User: The target is bacterial ribulose-phosphate 3-epimerase: MSREADRLILSPSTLAADFGNLAAEVRRLEEAGADWIHFDVMDGHFVEAITYGPMVLEAVRPVTSLPFDAHLMVDNPQRHIMAFAKAGAQWITVHLEVAADAAALARQIHEAGCKAGISLNPDTPVRWLEPILPAFDLALVMSVFAGRGGQRFIPASLGRVREVRAMLERAGHDALIAVDGGIDGAIARELWRAGARVIVAGSFVFGHPGGPAAALAELRAAADEPQE

The starting binder is a nanobody, numbered sequentially along its chain: QVQLVESGGGLVQAGGSLRLSCAASRRISSLLSMAWFRQAPGKEREFVAKIYWKPGLATYGDSVKGRFTISRDKGKNTVYLQMDSLKPEDTAVYYCAARRRYGPTDEESKYDYWGQGTQVTVSS

Backbone model:
């Protein structure tokens, strides 16, 4: 029941982790109180960077029972969905900007036994989500531009979250709103109020002076107020 | 090697219409978007419109919204620019461009392939 879990879902990004010790990093995030583990998959075609594929998820799958949240920044997502599902992803998110048929991608993700997410970059009009949003379990509003870590939160993203929330309400469709990029505790509070329920954070978690547990506690505290 | 070839330019009266075409000599691997830019004499090159290749979704520069429509035919590797309600200020060389990687801006430097351009002249 989504109401009993009406608090922020914290999905730390492994992009900011020590890749030489990824299994230990994933255990550390679970021990620190993470809810999901976020994997930023980049193919060097949709975005310039190349990160990692399903082999990496498969390697760390045994380390934790937490859901794996695979964010596919790739130009041909239809070719990769089954491999990420088999590697142990529970959530698979694809980008609207490369989706020839977004509803078909959602069906493919569901047929693979996963929950389906749809993402858009900050310069992609939010209104393009409305016709296809009922096919998805999650909308990922990027608050930085896809393809690079360490960027600053784009303030216009708050209004974009509110727009997605309004679309969901008009459609009577129950989906999570996730946000990824440049998020700290104060920003998480604003996002919670706007209707966001999944927070993806990398550098804030791994660079926090108090360590990952303190970072996640600070982010979770954002949900102490009612949404707008 | 991929060549982009624009066509459809010419002289037209203010208020008139033109349709530009840009054909790629072959399918472009990992194509993200195609765009039109324009350059008036003595001015910097200006973004006009782009279309994300796979979903067919388009965005426009402020000066052309509501008057110009970009579209594509994937089977012909061709992008089009329908220009309606033309003004003398639309006079420029129009360039077709193609981009393979996402980036935060529509800067010229982010486009991998360019056509040689086609002249559009709008007389008063």
């Amino acid at each position: 029941m989504s109401r009993e879990a009406d608090r922020l879902i914290l999905s730390p990004s492994t992009l900011a982790a020590d890749f030489g010790n990824l299994a230990a990093e994933v255990r550390r995030l679970e021990e620190a109180g993470a809810d999901w583990i976020h994997f930023d998959v980049m193919d060097g075609h949709f975005v310039e960077a190349i990160t990692y594929g399903p082999m990496v998820l498969e390697a760390v799958r045994p380390v934790t029972s937490l859901p794996f949240d695979a964010h596919l920044m790739v130009d041909n997502p239809q070719r990769h969905i089954m491999a990420f599902a088999k590697a142990g992803a529970q959530w698979i998110t694809v980008h609207l900007e490369v989706a020839a048929d977004a509803a078909a991608l959602a069906r493919q993700i569901h047929e693979a036994g996963c929950k389906a997410g749809i993402s858009l970059n900050p310069d992609t009009p939010v209104r393009w989500l409305e016709p296809i949003l009922p096919a998805f379990d999650l909308a990922l509003v990027m608050s930085v531009f896809a393809g690079r870590g360490g960027q600053r939160f784009i303030p216009a993203s708050l209004g974009r979250v509110r727009e997605v929330r309004a679309m969901l309400e008009r459609a009577g469709h129950d989906a999570l709103i996730a946000v990824d990029g440049g998020i700290d505790g104060a920003i998480a509070r604003e996002l919670w109020r706007a209707g966001a329920r999944v927070i993806v954070a990398g550098s804030f978690v791994f660079g926090h002076p108090g360590g990952p547990a303190a970072a996640l506690a600070e982010l979770r505290a954002a949900a102490d107020e009612p949404q707008e | 090697q991929v060549q982009l070839v624009e066509s459809g330019g010419g002289l037209v009266q203010a208020g008139g219409s033109l349709r530009l075409s840009c054909a790629a000599s072959r399918r472009i691997s990992s194509l993200l978007s195609m765009a039109w830019f324009r350059q008036a004499p003595g001015k910097e090159r200006e973004f006009v419109a782009k279309i994300y290749w796979k979903p067919g979704l388009a965005t426009y520069g402020d000066s052309v919204k509501g008057r110009f429509t970009i579209s594509r035919d994937k089977g012909k590797n061709t992008v089009y620019l329908q220009m309606d309600s033309l003004k003398p200020e639309d006079t420029a060389v129009y360039y077709c461009a193609a981009r393979r990687r996402y980036g935060p801006t529509d800067e010229e430097s982010k486009y991998d392939y360019w056509g040689q351009g086609t002249q559009v002249t709008v007389s008063s």

Model: All structures and outcomes here come from computed predictions rather than measurements.

User: Does Y102W/G103H strengthen the binder's hold on the target?

Model: No, predicted binding gets much weaker. In CDR3, Trp102 keeps tyrosine's backbone hydrogen bond with target Phe46 but loses its hydrogen bond to target Asp123. Binder Gly103 only grazes that aspartate, and His103 finds no lasting partner. Binder Lys50 gains a salt bridge to Asp123, but other contacts with target His45 and Trp128 disappear.

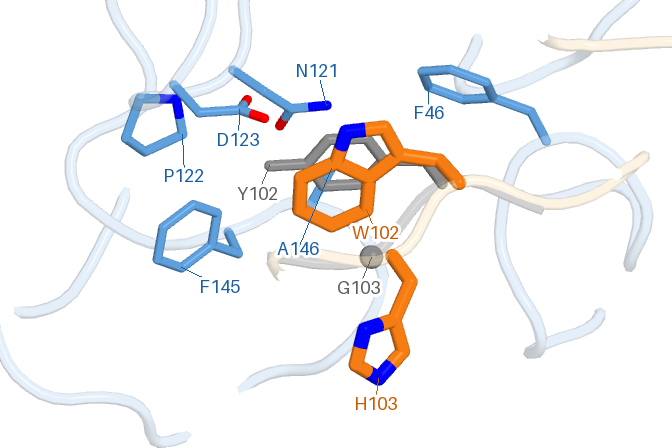
Y102W/G103H near target Phe46, Asp123 and Phe145, with old side chains gray, new ones orange and target residues blue. The close-ups each come from a single predicted structure, whose polar contacts are dashed; some don't hold up in repeat predictions, and the text doesn't count them.

User: Is Y102W alone worth it?

Model: Probably not; binding is predicted to fall. Tryptophan keeps tyrosine's packing partners and adds target Glu97, but lacks the hydrogen bond to target Asp123. Binder Arg101 and Pro104 also lose contacts with target Gly44 and Phe145, so the larger ring may unsettle the loop. The drop is smaller than before, suggesting that G103H adds harm alongside it.

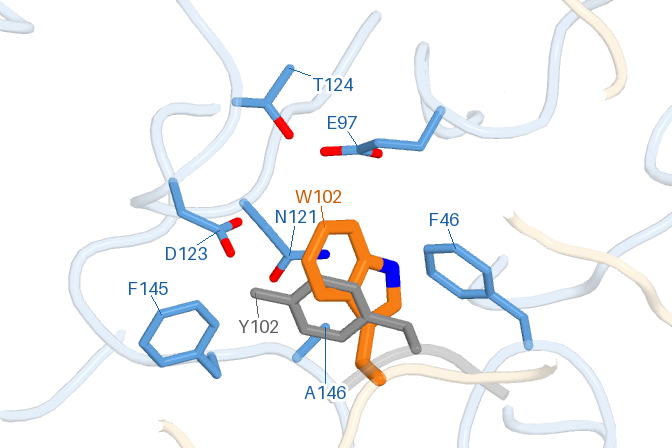
Y102W with target Phe46, Glu97, Asp123 and Phe145.

User: If Y52E/L57P goes in, is the complex more or less stable?

Model: Much less stable, by prediction. In CDR2, Tyr52 rests against target Glu97 and Trp128, and Leu57 against target Leu96 and Trp128. The mutant cannot be placed reliably, so its contacts are unknown. Glutamate might repel Glu97, and proline might distort the loop.

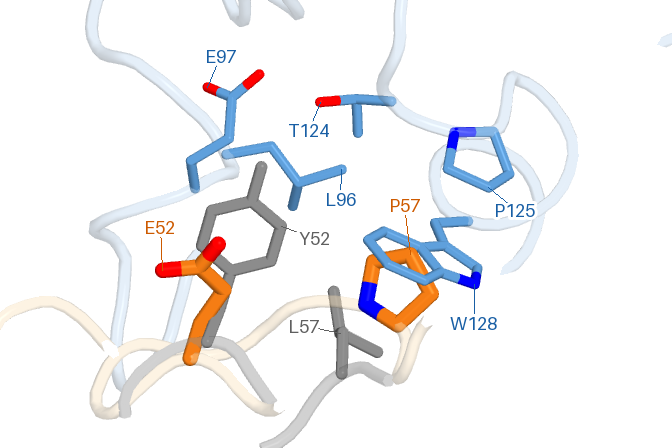
Y52E/L57P overlaid on the earlier design's pose, near target Leu96, Glu97 and Trp128.

User: Does Y102F tighten the binder's grip?

Model: No, modelled binding weakens sharply. Phenylalanine keeps the ring but drops the hydroxyl, the likely source of the hydrogen bond to target Asp123. That may matter in this design, but there is no dependable pose to confirm it.

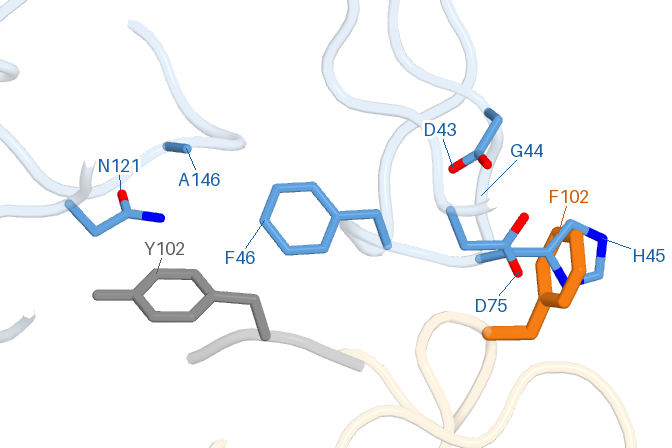
Y102F overlaid on the earlier design's pose, near target His45, Phe46 and Asn121.

User: I'm thinking about L32R. Worth it?

Model: Probably not; a large loss of binding is predicted. Leu32 in CDR1 lies against target Phe46, a natural pairing of nonpolar side chains. Where the arginine design sits is uncertain, but a charged group may suit that spot poorly.

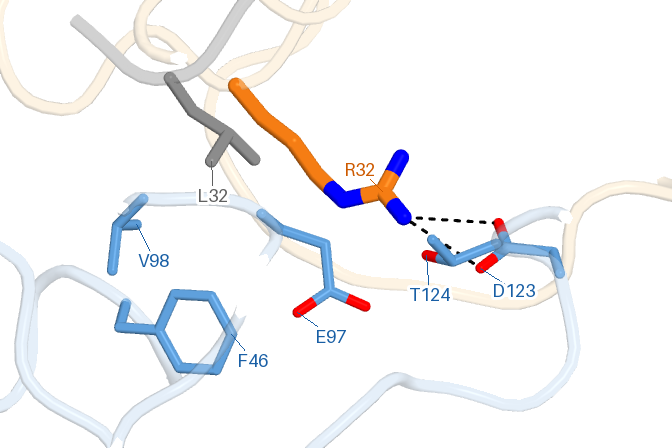
L32R beside target Phe46 and Glu97.

User: Would R101L make the complex more or less stable?

Model: Far less stable in the prediction. Arg101 in CDR3 hydrogen-bonds to the backbone of target Gly44 and touches target Glu48. Leucine instead settles against target His45, Phe46 and Val98. Binder Tyr102 picks up other neighbours but loses its packing and backbone bond with Phe46, and binder Leu32 loses Phe46 too. That rearrangement plausibly explains the cost.

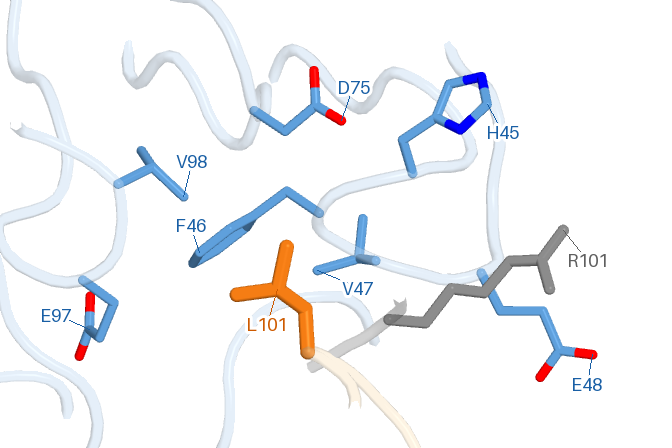
R101L with target His45, Phe46, Glu48 and Val98.

User: Does L32K/Y52F strengthen binding?

Model: No, binding is expected to be much weaker, and no trustworthy pose emerges. Lysine puts a charge where the binder meets target Phe46, while phenylalanine removes a hydroxyl from the ring beside target Glu97 and Trp128. The resemblance to L32R makes lysine a suspect, but the two mutations are not separated.

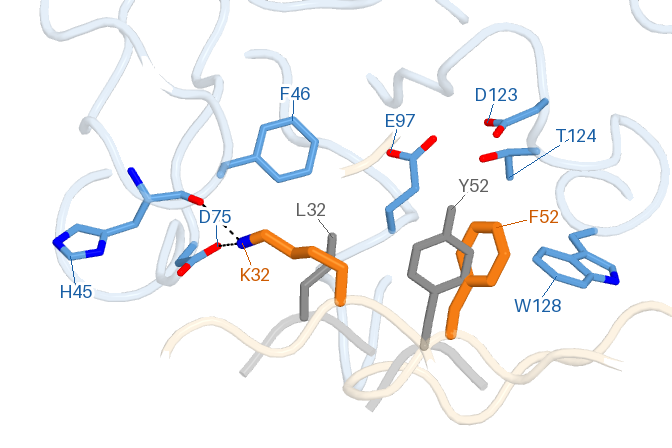
L32K/Y52F near target Phe46, Glu97 and Trp128.

User: What about T59L? Is it worth making?

Model: Probably, yes. A gain in binding is predicted. Both residues at this CDR2 position touch target Pro125 and Trp128, and leucine's larger, nonpolar side chain may match those rings better. Elsewhere, binder Leu32 reaches target Glu97, binder Arg101 reaches target Val47, and binder Thr105 gains a backbone hydrogen bond to target Asp123. This becomes the best design so far, and T59L is carried forward.

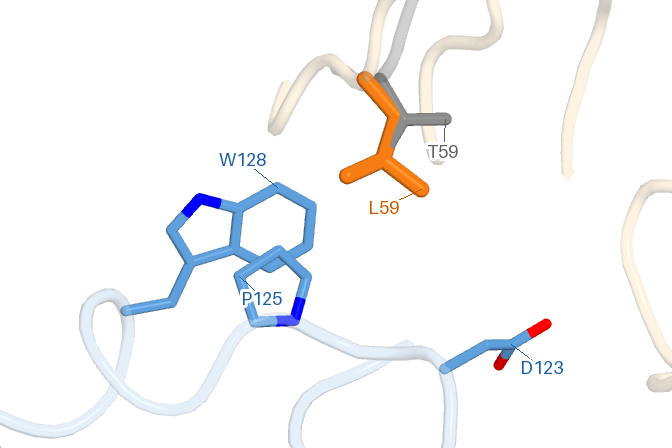
T59L beside target Pro125 and Trp128.

User: With Y52D/L57N added to that design, is the complex more or less stable?

Model: It is computed to be much less stable. Smaller polar residues replace the two that cover target Leu96, Glu97 and Trp128. The new arrangement is unresolved, but lost nonpolar packing and an acid near Glu97 are plausible causes.

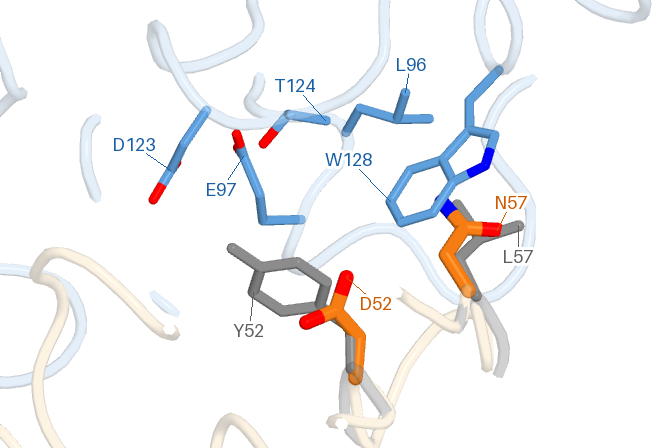
Y52D/L57N overlaid on the earlier design's pose, near target Leu96, Glu97 and Trp128.

User: Does P55Y help the binder hold on?

Model: No, predicted binding drops steeply. Pro55 in CDR2 nestles against target Glu97 and Ala99, whereas the tyrosine design has no well-defined placement. Proline's rigidity may shape the loop, or tyrosine may simply be too bulky.

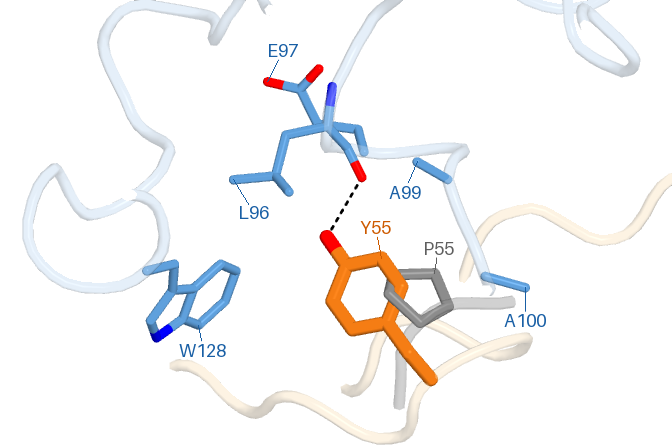
P55Y with target Glu97, Ala99 and Trp128.

User: Is Y52R worth a try?

Model: Probably not; binding is predicted to fall a long way. Arginine could in principle pair with target Glu97, but no reliable pose supports that. Tyrosine's packing on target Glu97 and Trp128 may be worth more than an opposite charge.

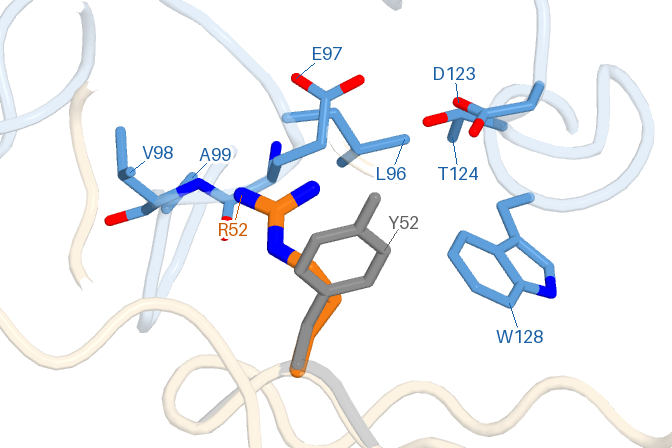
Y52R overlaid on the earlier design's pose, near target Glu97, Asp123 and Trp128.

User: If L57I goes in, is the complex more or less stable?

Model: More stable, according to the prediction. Isoleucine keeps leucine's contacts with target Leu96 and Trp128 and adds target Thr124. Its different branching may fit this patch better, although binder Tyr52 and Leu59 both lose Trp128, so the contacts explain the gain only partly. The best design so far now carries L57I/T59L.

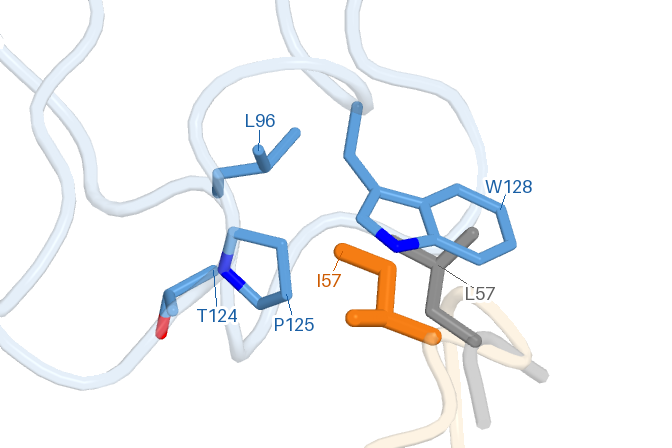
L57I among target Leu96, Thr124 and Trp128.

User: Does Y52I strengthen that design's hold?

Model: No, modelled binding gets weaker. Isoleucine touches target Glu97 just as tyrosine does, so the local contacts do not explain the drop. A salt bridge from binder Glu107 to target Arg148 is lost elsewhere, which may contribute.

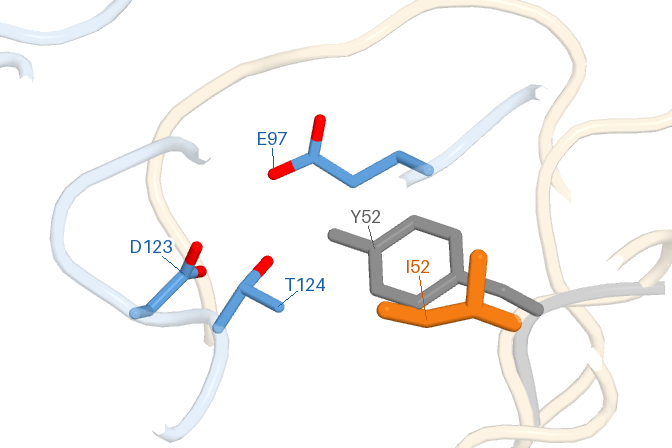
Y52I near target Glu97, Asp123 and Thr124.

User: I'm considering A58Y/Y102L. Worth it?

Model: Probably, yes. Binding is predicted to improve, and both mutations are kept. In CDR2, Ala58 only brushes the target, while Tyr58 makes backbone hydrogen bonds to target Arg127 and Trp128 and leans on that tryptophan. In CDR3, Leu102 keeps the backbone bond with target Phe46 and the packing on target Phe46 and Asn121, trading target Asp123 and Phe145 for Glu97. Binder Arg101 also gains contact with Phe46. Neither mutation appears alone, so neither can take the credit, but a design can evidently improve without the bond from position 102 to Asp123.

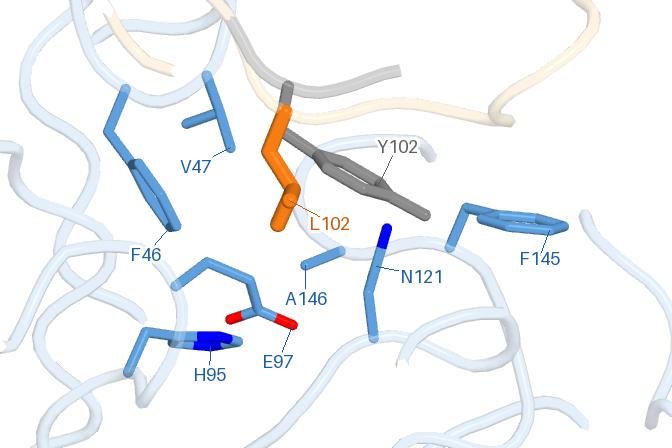
Y102L with target Phe46, Glu97, Asn121 and Phe145.

User: Which design is best overall?

Model: The one carrying L57I/A58Y/T59L/Y102L, which has a confidently modelled interface and is predicted to bind far better than the start: QVQLVESGGGLVQAGGSLRLSCAASRRISSLLSMAWFRQAPGKEREFVAKIYWKPGIYLYGDSVKGRFTISRDKGKNTVYLQMDSLKPEDTAVYYCAARRRLGPTDEESKYDYWGQGTQVTVSS

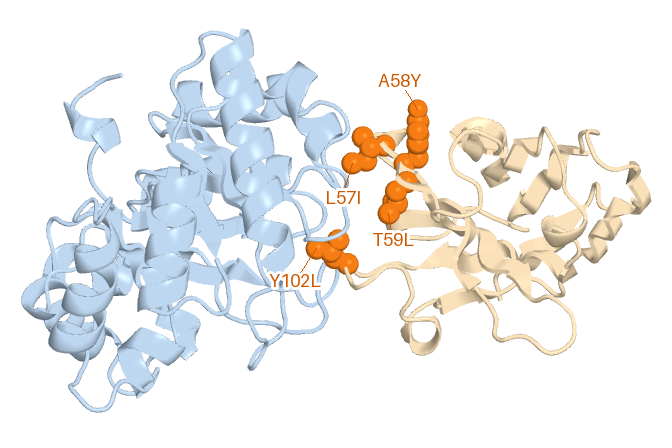
The whole final complex, with the target pale blue, the binder pale orange and side chains that differ from the start as orange spheres.

User: So what does this target want from a binder?

Model: The predictions favor covering two patches, each built around an aromatic residue. At target Leu96, Pro125 and Trp128, they favor substantial hydrophobic side chains in CDR2: Ile57, Leu59 and, at least when paired with Leu102, Tyr58. Next to them, binder Tyr52 and Pro55 rest on target Glu97 and fare better than every replacement tried.

At target Phe46, they favor a binder with nonpolar Leu32, Arg101 bonded to the backbone of target Gly44, and a residue 102 that packs against Phe46 and pairs with its backbone. Tyrosine serves there, as does leucine alongside Tyr58, while tryptophan and phenylalanine fare worse. The final model also has salt bridges from binder Glu107 and Lys110 to target Arg148 and Glu48, respectively, though no mutation tests them directly.

In the binder, the predictions argue against positive charge at 32, either charge at 52, a bulky ring at 55 and leucine at 101. Proline or asparagine at 57 and histidine at 103 also look unfavorable, though these, like the acids at 52 and lysine at 32, appear only in paired mutations.